Student: The target is UPF0303 protein YPA_2026 from Yersinia pestis bv. Antiqua.

Target sequence: MNLQQQLAYCQQHQQRLQLRHFDNETAWQLGEKIKRQAEKQGVALAIDITVNHQTLFSYAMAGTCAENQDWLRRKRNVVELLSTSSYAAGLMLQQRETSLDARYGVSLRDYAALGGAFPLQIKQAGIIGSVNVSGAPHLDDHNLLLQVLADFVGLPTGSIELLTPLTPLSA

Starting binder: DAFTLKELLKLKDYLLKKYPEADTFRRIMNKIEKDYDEKKAAGNADEERLKLLLEQNIFVFIENRGLQDVPEVAEPYKRFMRRR

A model of the two together, with the target as the first chain:
């Protein structure tokens, strides 16, 4: 994929990956599915689901550390700032050839535009929080969230296109 | 362990030399360094900001292109991931 294709898919995914309902039990169920998917993929993730600045789910898989928690916070802050996935924010910054601090006046110590944070959006109610992971390469973190959310909202298997790496060097 | 500025600049120079077609990455790196150099000339250097910008853009480039196993990149990448 090129940068424009990945941006277009990010917009489509955010529109399609909306929930009908969300409560504390939903946060438990979603967090458990993320953990199970990470286990299937053989990756160790720190996992966070935050709604209105309240953590409703937090789990640190064995092999993660305190720095993963700092990465979760910094990626979550991007979702709260921009109302997009932290992956899409990174693409937008590359497209505009700028940085979070230059464009938005925020500290890079508190914000990181890398994949692994996704807006938690309720149909007809908007964004209420975020679902966040840290521990794998940033595209893999982002695609794991896409896959789990697509299944969680009841989309058919393969109905969304996961992101592929940006244009290969030889292509 | 945290990267020094020298380590990040060396890795950036390696990537720019090895991947000369990476125009977006090159333009972003040039803007980051130009802005730092201008601020340094005005007595307003911020080395920590430069390190954060370099670190994030370098390792995003590495991940976006699947370069994690390239011999010259593999050790720095593992070091970055231990902190991530």
């Amino acid at each position: 994929m090129n940068l424009q294709q990945q941006l277009a898919y990010c917009q489509q995914h955010q529109q399609r990956l909306q929930l009908r309902h969300f409560d504390n039990e939903t946060a438990w169920q979603l967090g458990e599915k993320i953990k199970r998917q990470a286990e299937k993929q053989g990756v160790a993730l720190a996992i966070d689901i935050t709604v209105n600045h309240q953590t409703l789910f937090s789990y640190a898989m064995a092999g993660t550390c305190a720095e993963n928690q700092d990465w979760l916070r910094r990626k979550r802050n991007v979702v709260e700032l921009l109302s997009t996935s932290s992956y899409a924010a990174g693409l937008m910054l590359q497209q505009r050839e700028t940085s979070l601090d230059a464009r938005y006046g925020v500290s890079l110590r508190d914000y990181a535009a890398l994949g692994g944070a996704f807006p938690l959006q309720i149909k007809q109610a908007g964004i209420i929080g975020s679902v966040n992971v840290s521990g794998a390469p940033h595209l893999d973190d982002h695609n794991l969230l896409l896959q789990v959310l697509a299944d969680f909202v009841g989309l058919p298997t393969g109905s969304i296109e996961l992101l592929t790496p940006l244009t290969p060097l030889s292509a | 362990d945290a990267f020094t500025l020298k380590e990040l600049l060396k890795l950036k120079d390696y990537l720019l030399k090895k991947y000369p077609e990476a125009d977006t990455f090159r333009r972003i790196m040039n803007k980051i360094e130009k802005d730092y150099d201008e601020k340094k000339a005005a007595g307003n250097a911020d080395e920590e900001r430069l390190k954060l910008l370099l670190e994030q853009n370098i390792f995003v480039f590495i991940e976006n292109r699947g370069l994690q196993d390239v011999p010259e990149v593999a050790e720095p990448y593992k070091r970055f991931m231990r902190r991530r």

Tutor: All structures and outcomes here come from predicted complexes and their interface scores, not from measurements.

Student: What does R49Y+Y77M do to the binder?

Tutor: It scores below the start, which remains the template. Binder Arg49 forms a salt bridge with target Asp101, while binder Tyr77 only grazes target Pro137. The edited binder cannot be placed reliably. Losing the charge pair may be responsible, but neither edit is tested alone.

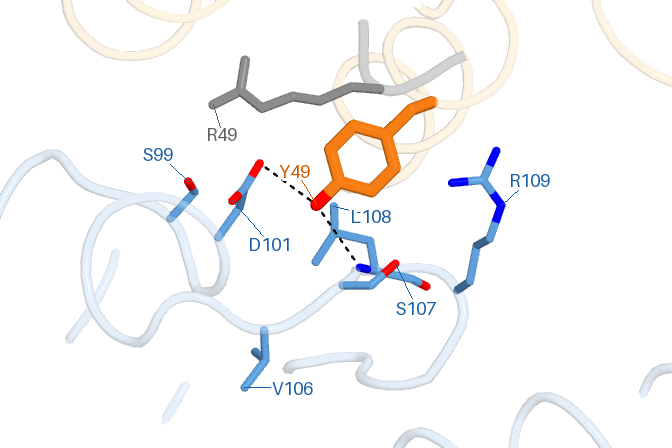
R49Y near target Asp101 and Leu108, with the old side chain gray, the new one orange and target residues blue. Each close-up shows one of several predicted models, with close polar atoms joined by dashes; a bond that most other predictions lack is treated as absent in the text.

Student: And Q56N, in helix 3?

Tutor: It scores level with the template and is dropped. Binder Gln56 brushes target residues including Tyr111 and Leu114. The shorter Asn lies just as lightly against target Trp71, Arg74 and Leu114.

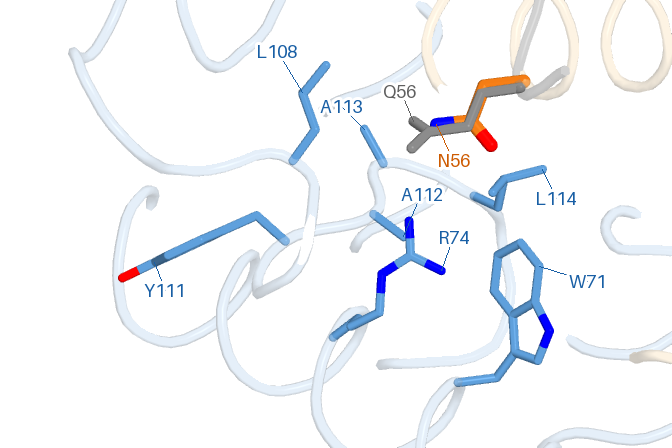
Q56N beside target Trp71, Arg74, Tyr111 and Leu114.

Student: What about E63G, further along that helix?

Tutor: It scores far above the template and replaces it. Binder Glu63 rests against target Pro137 and His138, hydrogen bonding to the latter's backbone. Gly hardly meets the target, and binder Asn64 trades a hydrogen bond to target His138 for one to target Tyr87. Glycine usually costs helix stability, so the gain suggests that Glu's bulk or charge fits poorly here, despite its contacts.

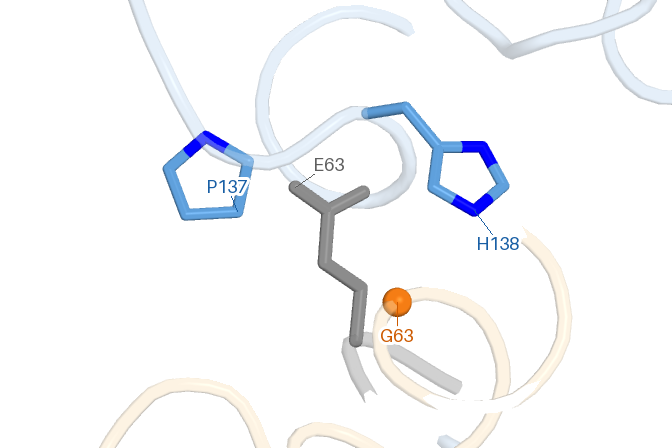
E63G beside target Pro137 and His138.

Student: How does F59Q fare?

Tutor: It is superior by the score and is carried forward. In helix 3, binder Phe59 only skims target His138. Gln lies against target Trp71 and Leu114, and its backbone hydrogen bonds to that histidine. A slimmer, flexible side chain may let the helix settle better, although binder Phe80 loses contact with the same Trp and Leu.

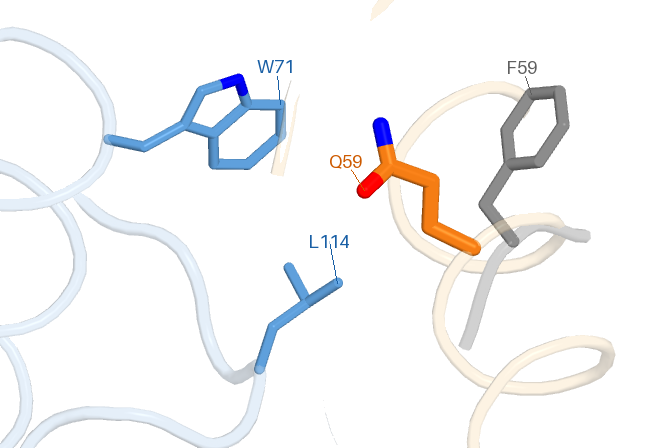
F59Q with target Trp71 and Leu114.

Student: What happens with T24I, in helix 2?

Tutor: The score is about the same, so Thr stays. Both side chains touch target Gln94 and Ala171, and the extra hydrophobic surface brings no evident benefit.

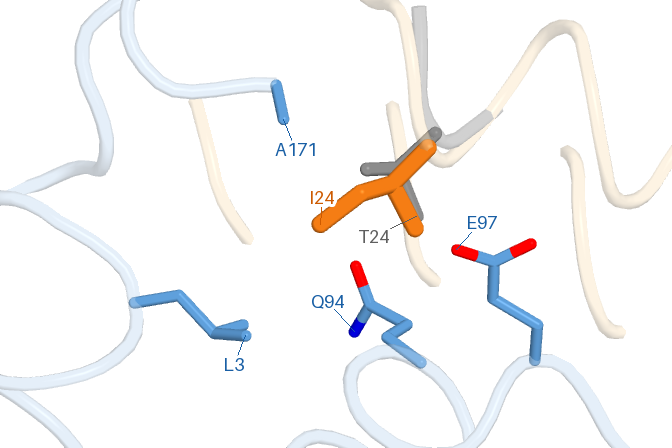
T24I near target Gln94 and Ala171.

Student: And R65Y?

Tutor: It roughly ties with the template and is set aside. Binder Arg65, in helix 3, touches target Leu166 and hydrogen bonds to the backbone of target Ala171. Tyr contacts target Leu166 and Leu169, apparently a fair exchange of polar for nonpolar contact.

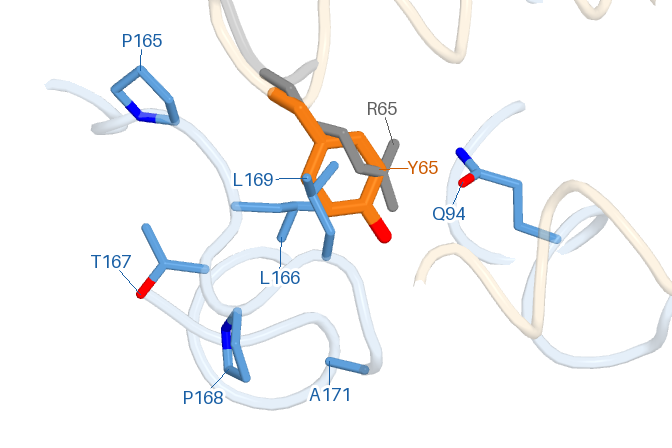
R65Y beside target Leu166, Leu169 and Ala171.

Student: What comes of E21L+E55V?

Tutor: This step leaves the score essentially unchanged, and neither edit is kept. Binder position 21, in a loop, still meets target Leu169, and position 55, in helix 3, still meets target Trp71. Glutamate's carbon atoms may already supply the packing.

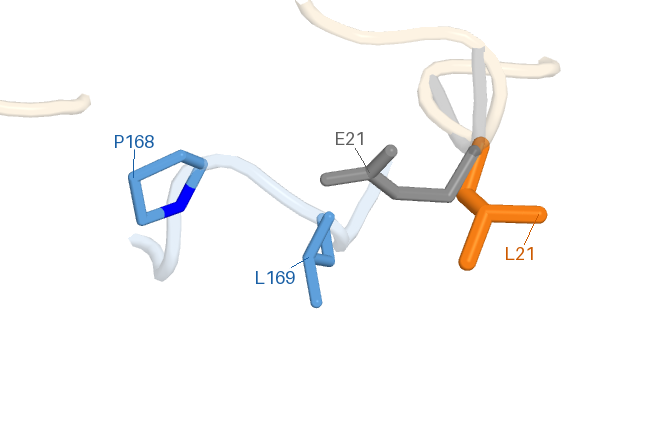
E21L near target Pro168 and Leu169.

Student: How about V60A, in helix 3?

Tutor: It scores slightly above the template and takes its place. Binder Val60 presses against target Gln94 and Leu114. Ala gives up those contacts but keeps the hydrogen bond from its backbone to target His138. Space may be tight along this face of the helix.

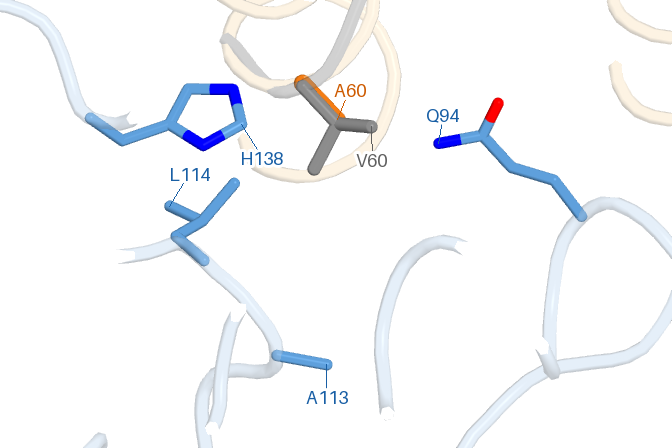
V60A among target Gln94, Leu114 and His138.

Student: What does A60V+G63E do?

Tutor: The result is far inferior by the score, so the template stands. Binder Val60 regains target Leu114, and binder Glu63 regains target Pro137 and His138, but binder Gln56 loses hydrogen bonds to the target backbone at Leu108 and Tyr111. The earlier single edits suggest that Glu63 accounts for most of the drop.

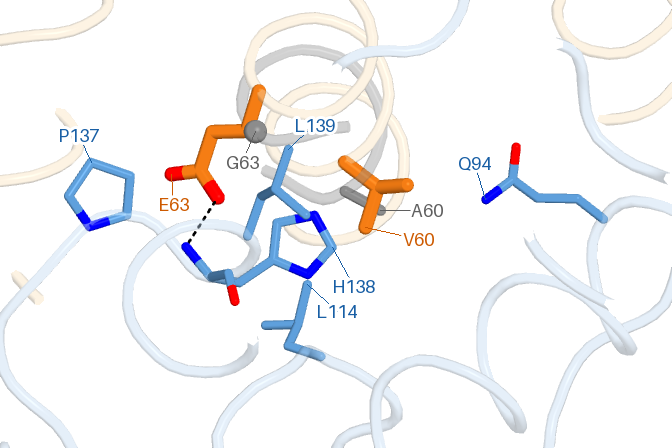
A60V+G63E with target Leu114, Pro137 and His138.

Student: And D35E?

Tutor: The score hardly moves, and Asp stays. Neither acidic side chain makes a consistent target contact from this spot in helix 2.

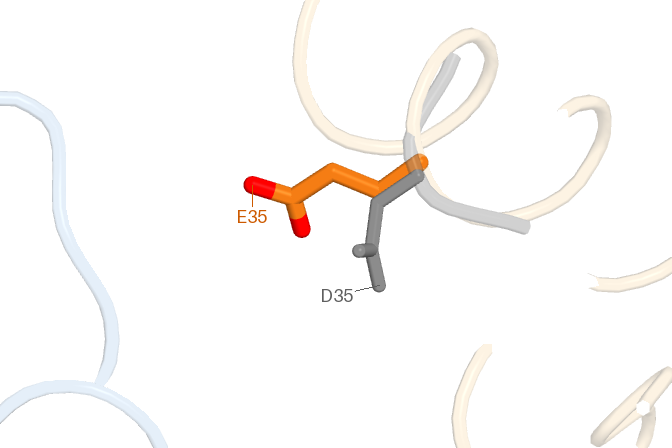
D35E, with no target residue near enough to draw.

Student: What about I28M+Q59H?

Tutor: Slightly superior by the score, this pair enters the template. In helix 2, binder Met28 touches target Gln94 and Glu97, as Ile does. Binder His59 keeps the contact with target Leu114 and the backbone hydrogen bond to target His138. It also reaches target Trp71, which Gln59 no longer does in the outgoing template. Ring against ring is a plausible benefit, but neither edit can be credited separately.

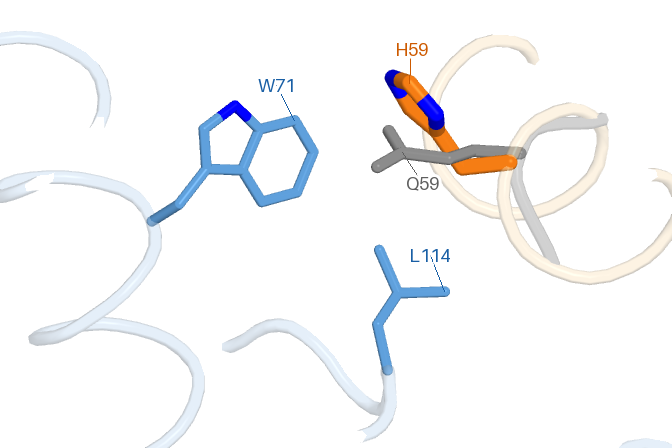
Q59H beside target Trp71 and Leu114.

Student: How does N64Q compare?

Tutor: It scores on a par with the template and is not adopted. Binder Asn64, in helix 3, hydrogen bonds to target Tyr87 and Gln94, and through its backbone to target His138 and Leu166. The longer Gln keeps the Gln94 and Leu166 bonds and leans on Tyr87, which seems to serve about as well.

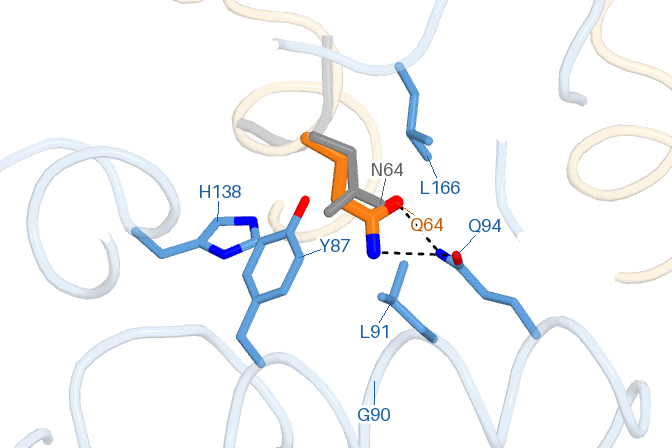
N64Q among target Tyr87, Gln94, His138 and Leu166.

Student: And A60Q+R65W?

Tutor: That step scores below the template and is discarded. Compared with Ala, binder Gln60 adds contact with target Leu114 and a hydrogen bond to the backbone of target Ala113. Binder Trp65 meets target Pro168 instead of Leu166. Crowding at position 60 would fit the earlier preference for Ala, though Trp may contribute.

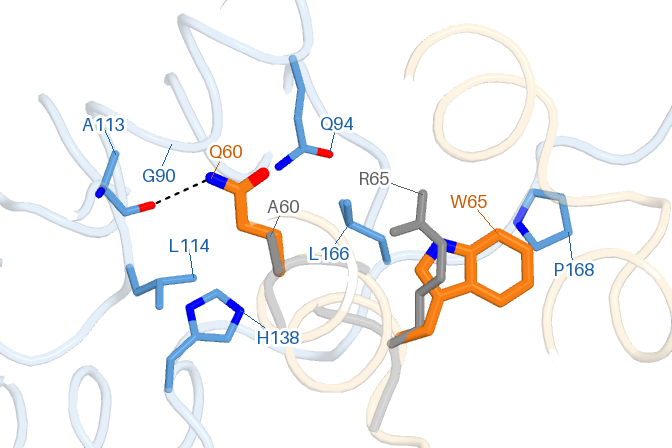
A60Q+R65W near target Ala113, Leu114, Leu166 and Pro168.

Student: What does Q56N do on the present template?

Tutor: Again the score is about even, and Gln stays. Binder Gln56 now hydrogen bonds to the target backbone at Leu108 and Tyr111 and touches target Ala112. Asn bonds to target Arg74 instead, which may compensate.

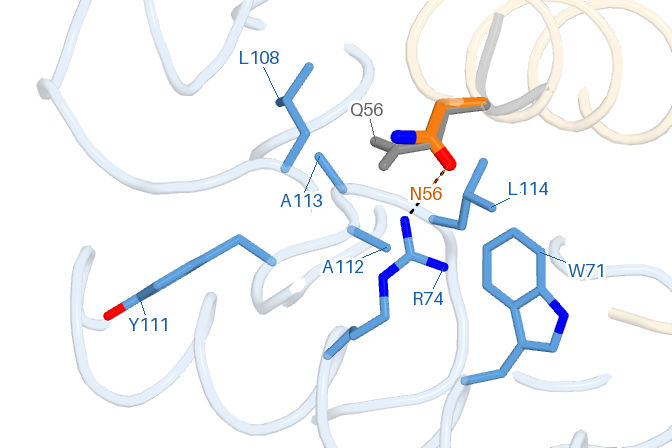
Q56N with target Arg74, Leu108, Tyr111 and Ala112.

Student: And E21L by itself?

Tutor: It is inferior by the score, so Glu remains. Binder Glu21 rests on target Leu169, whereas Leu makes a backbone-to-backbone hydrogen bond with target Ala171. The backbones of binder His59 and Asn64 also lose their bonds to target His138. The contacts do not clearly explain why Leu is tolerated alongside E55V on an earlier template.

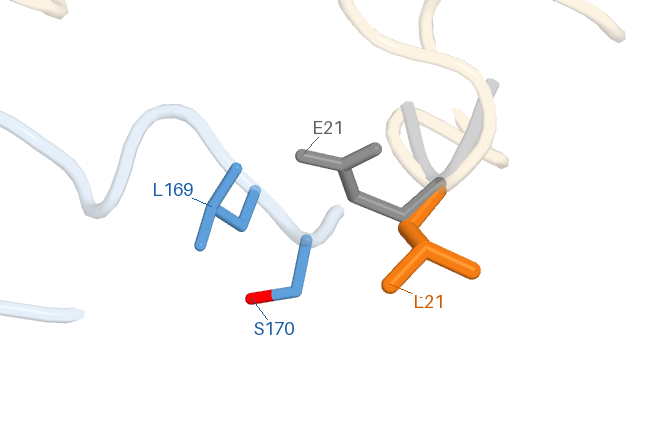
E21L near target Leu169 and Ser170.

Student: What happens with H59L+R84E?

Tutor: The pair scores much like the template and is not kept. Binder Leu59 preserves the contacts with target Trp71 and Leu114 and the backbone bond to target His138, so a ring seems unnecessary. The binder's terminal Arg84 only grazes target Asn68 and Trp71, and Glu finds no lasting partner.

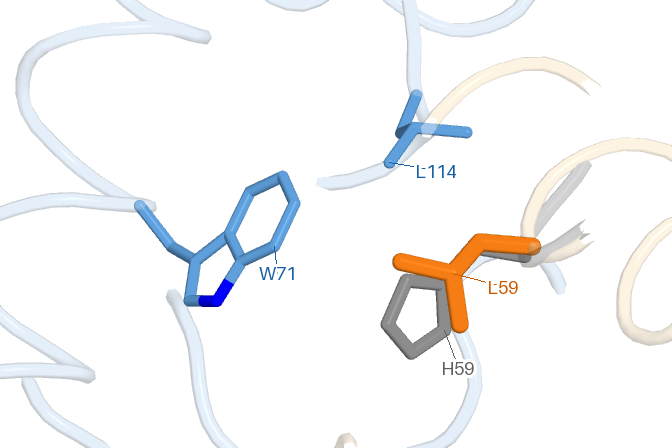
H59L beside target Trp71 and Leu114.

Student: How about E21V+R27Y?

Tutor: It scores far below the template and is rejected. Binder Arg27, in helix 2, forms a salt bridge with target Glu97, and binder Glu21 touches target Leu169. With both replaced, the prediction gives no dependable binding arrangement. Tyr cannot supply the positive charge, a plausible cause, but Val21 may also hurt.

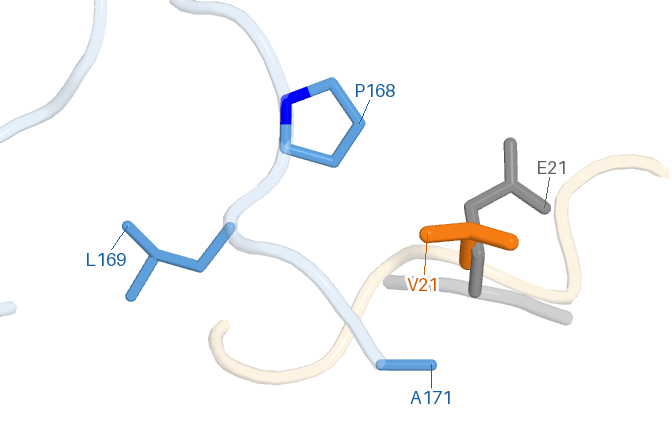
E21V near target Pro168, Leu169 and Ala171.

Student: Which design is best overall?

Tutor: The one carrying I28M+F59H+V60A+E63G. It scores far above the start, and its interface is predicted with confidence.

Final binder: DAFTLKELLKLKDYLLKKYPEADTFRRMMNKIEKDYDEKKAAGNADEERLKLLLEQNIHAFIGNRGLQDVPEVAEPYKRFMRRR

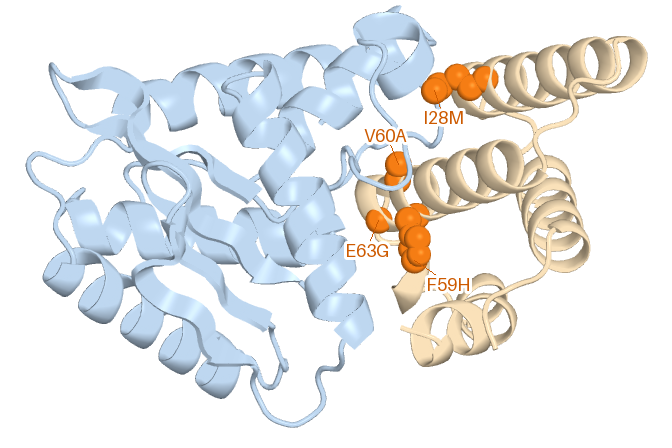
The final complex, with the target pale blue, the binder pale orange and side chains that differ from the start as orange spheres.

Student: What does this target want from a binder?

Tutor: The predictions favor a helix 3 with small residues facing target His138: above all Gly at binder position 63 and, more mildly, Ala at 60. At binder position 59, Gln, His or Leu can lie against target Trp71 and Leu114, while Phe does less well. Either amide side chain suits binder positions 56 and 64, where hydrogen bonding partners are available.

The modelled interface also rests on binder Leu52 and Leu53 against target Leu108, though neither is varied, and on binder Met28 against target Gln94 and Glu97. Salt bridges join binder Arg27 to target Glu97 and binder Arg49 to target Asp101. Both arginines look worth keeping, on the evidence of paired edits only.

On the binder, the predictions argue against Glu at 63 and, less firmly, against larger residues at 60 or hydrophobic replacements for Glu21. The largest gain in predicted binding comes from removing a side chain, so leaving room near target His138 appears to matter more than adding contacts there.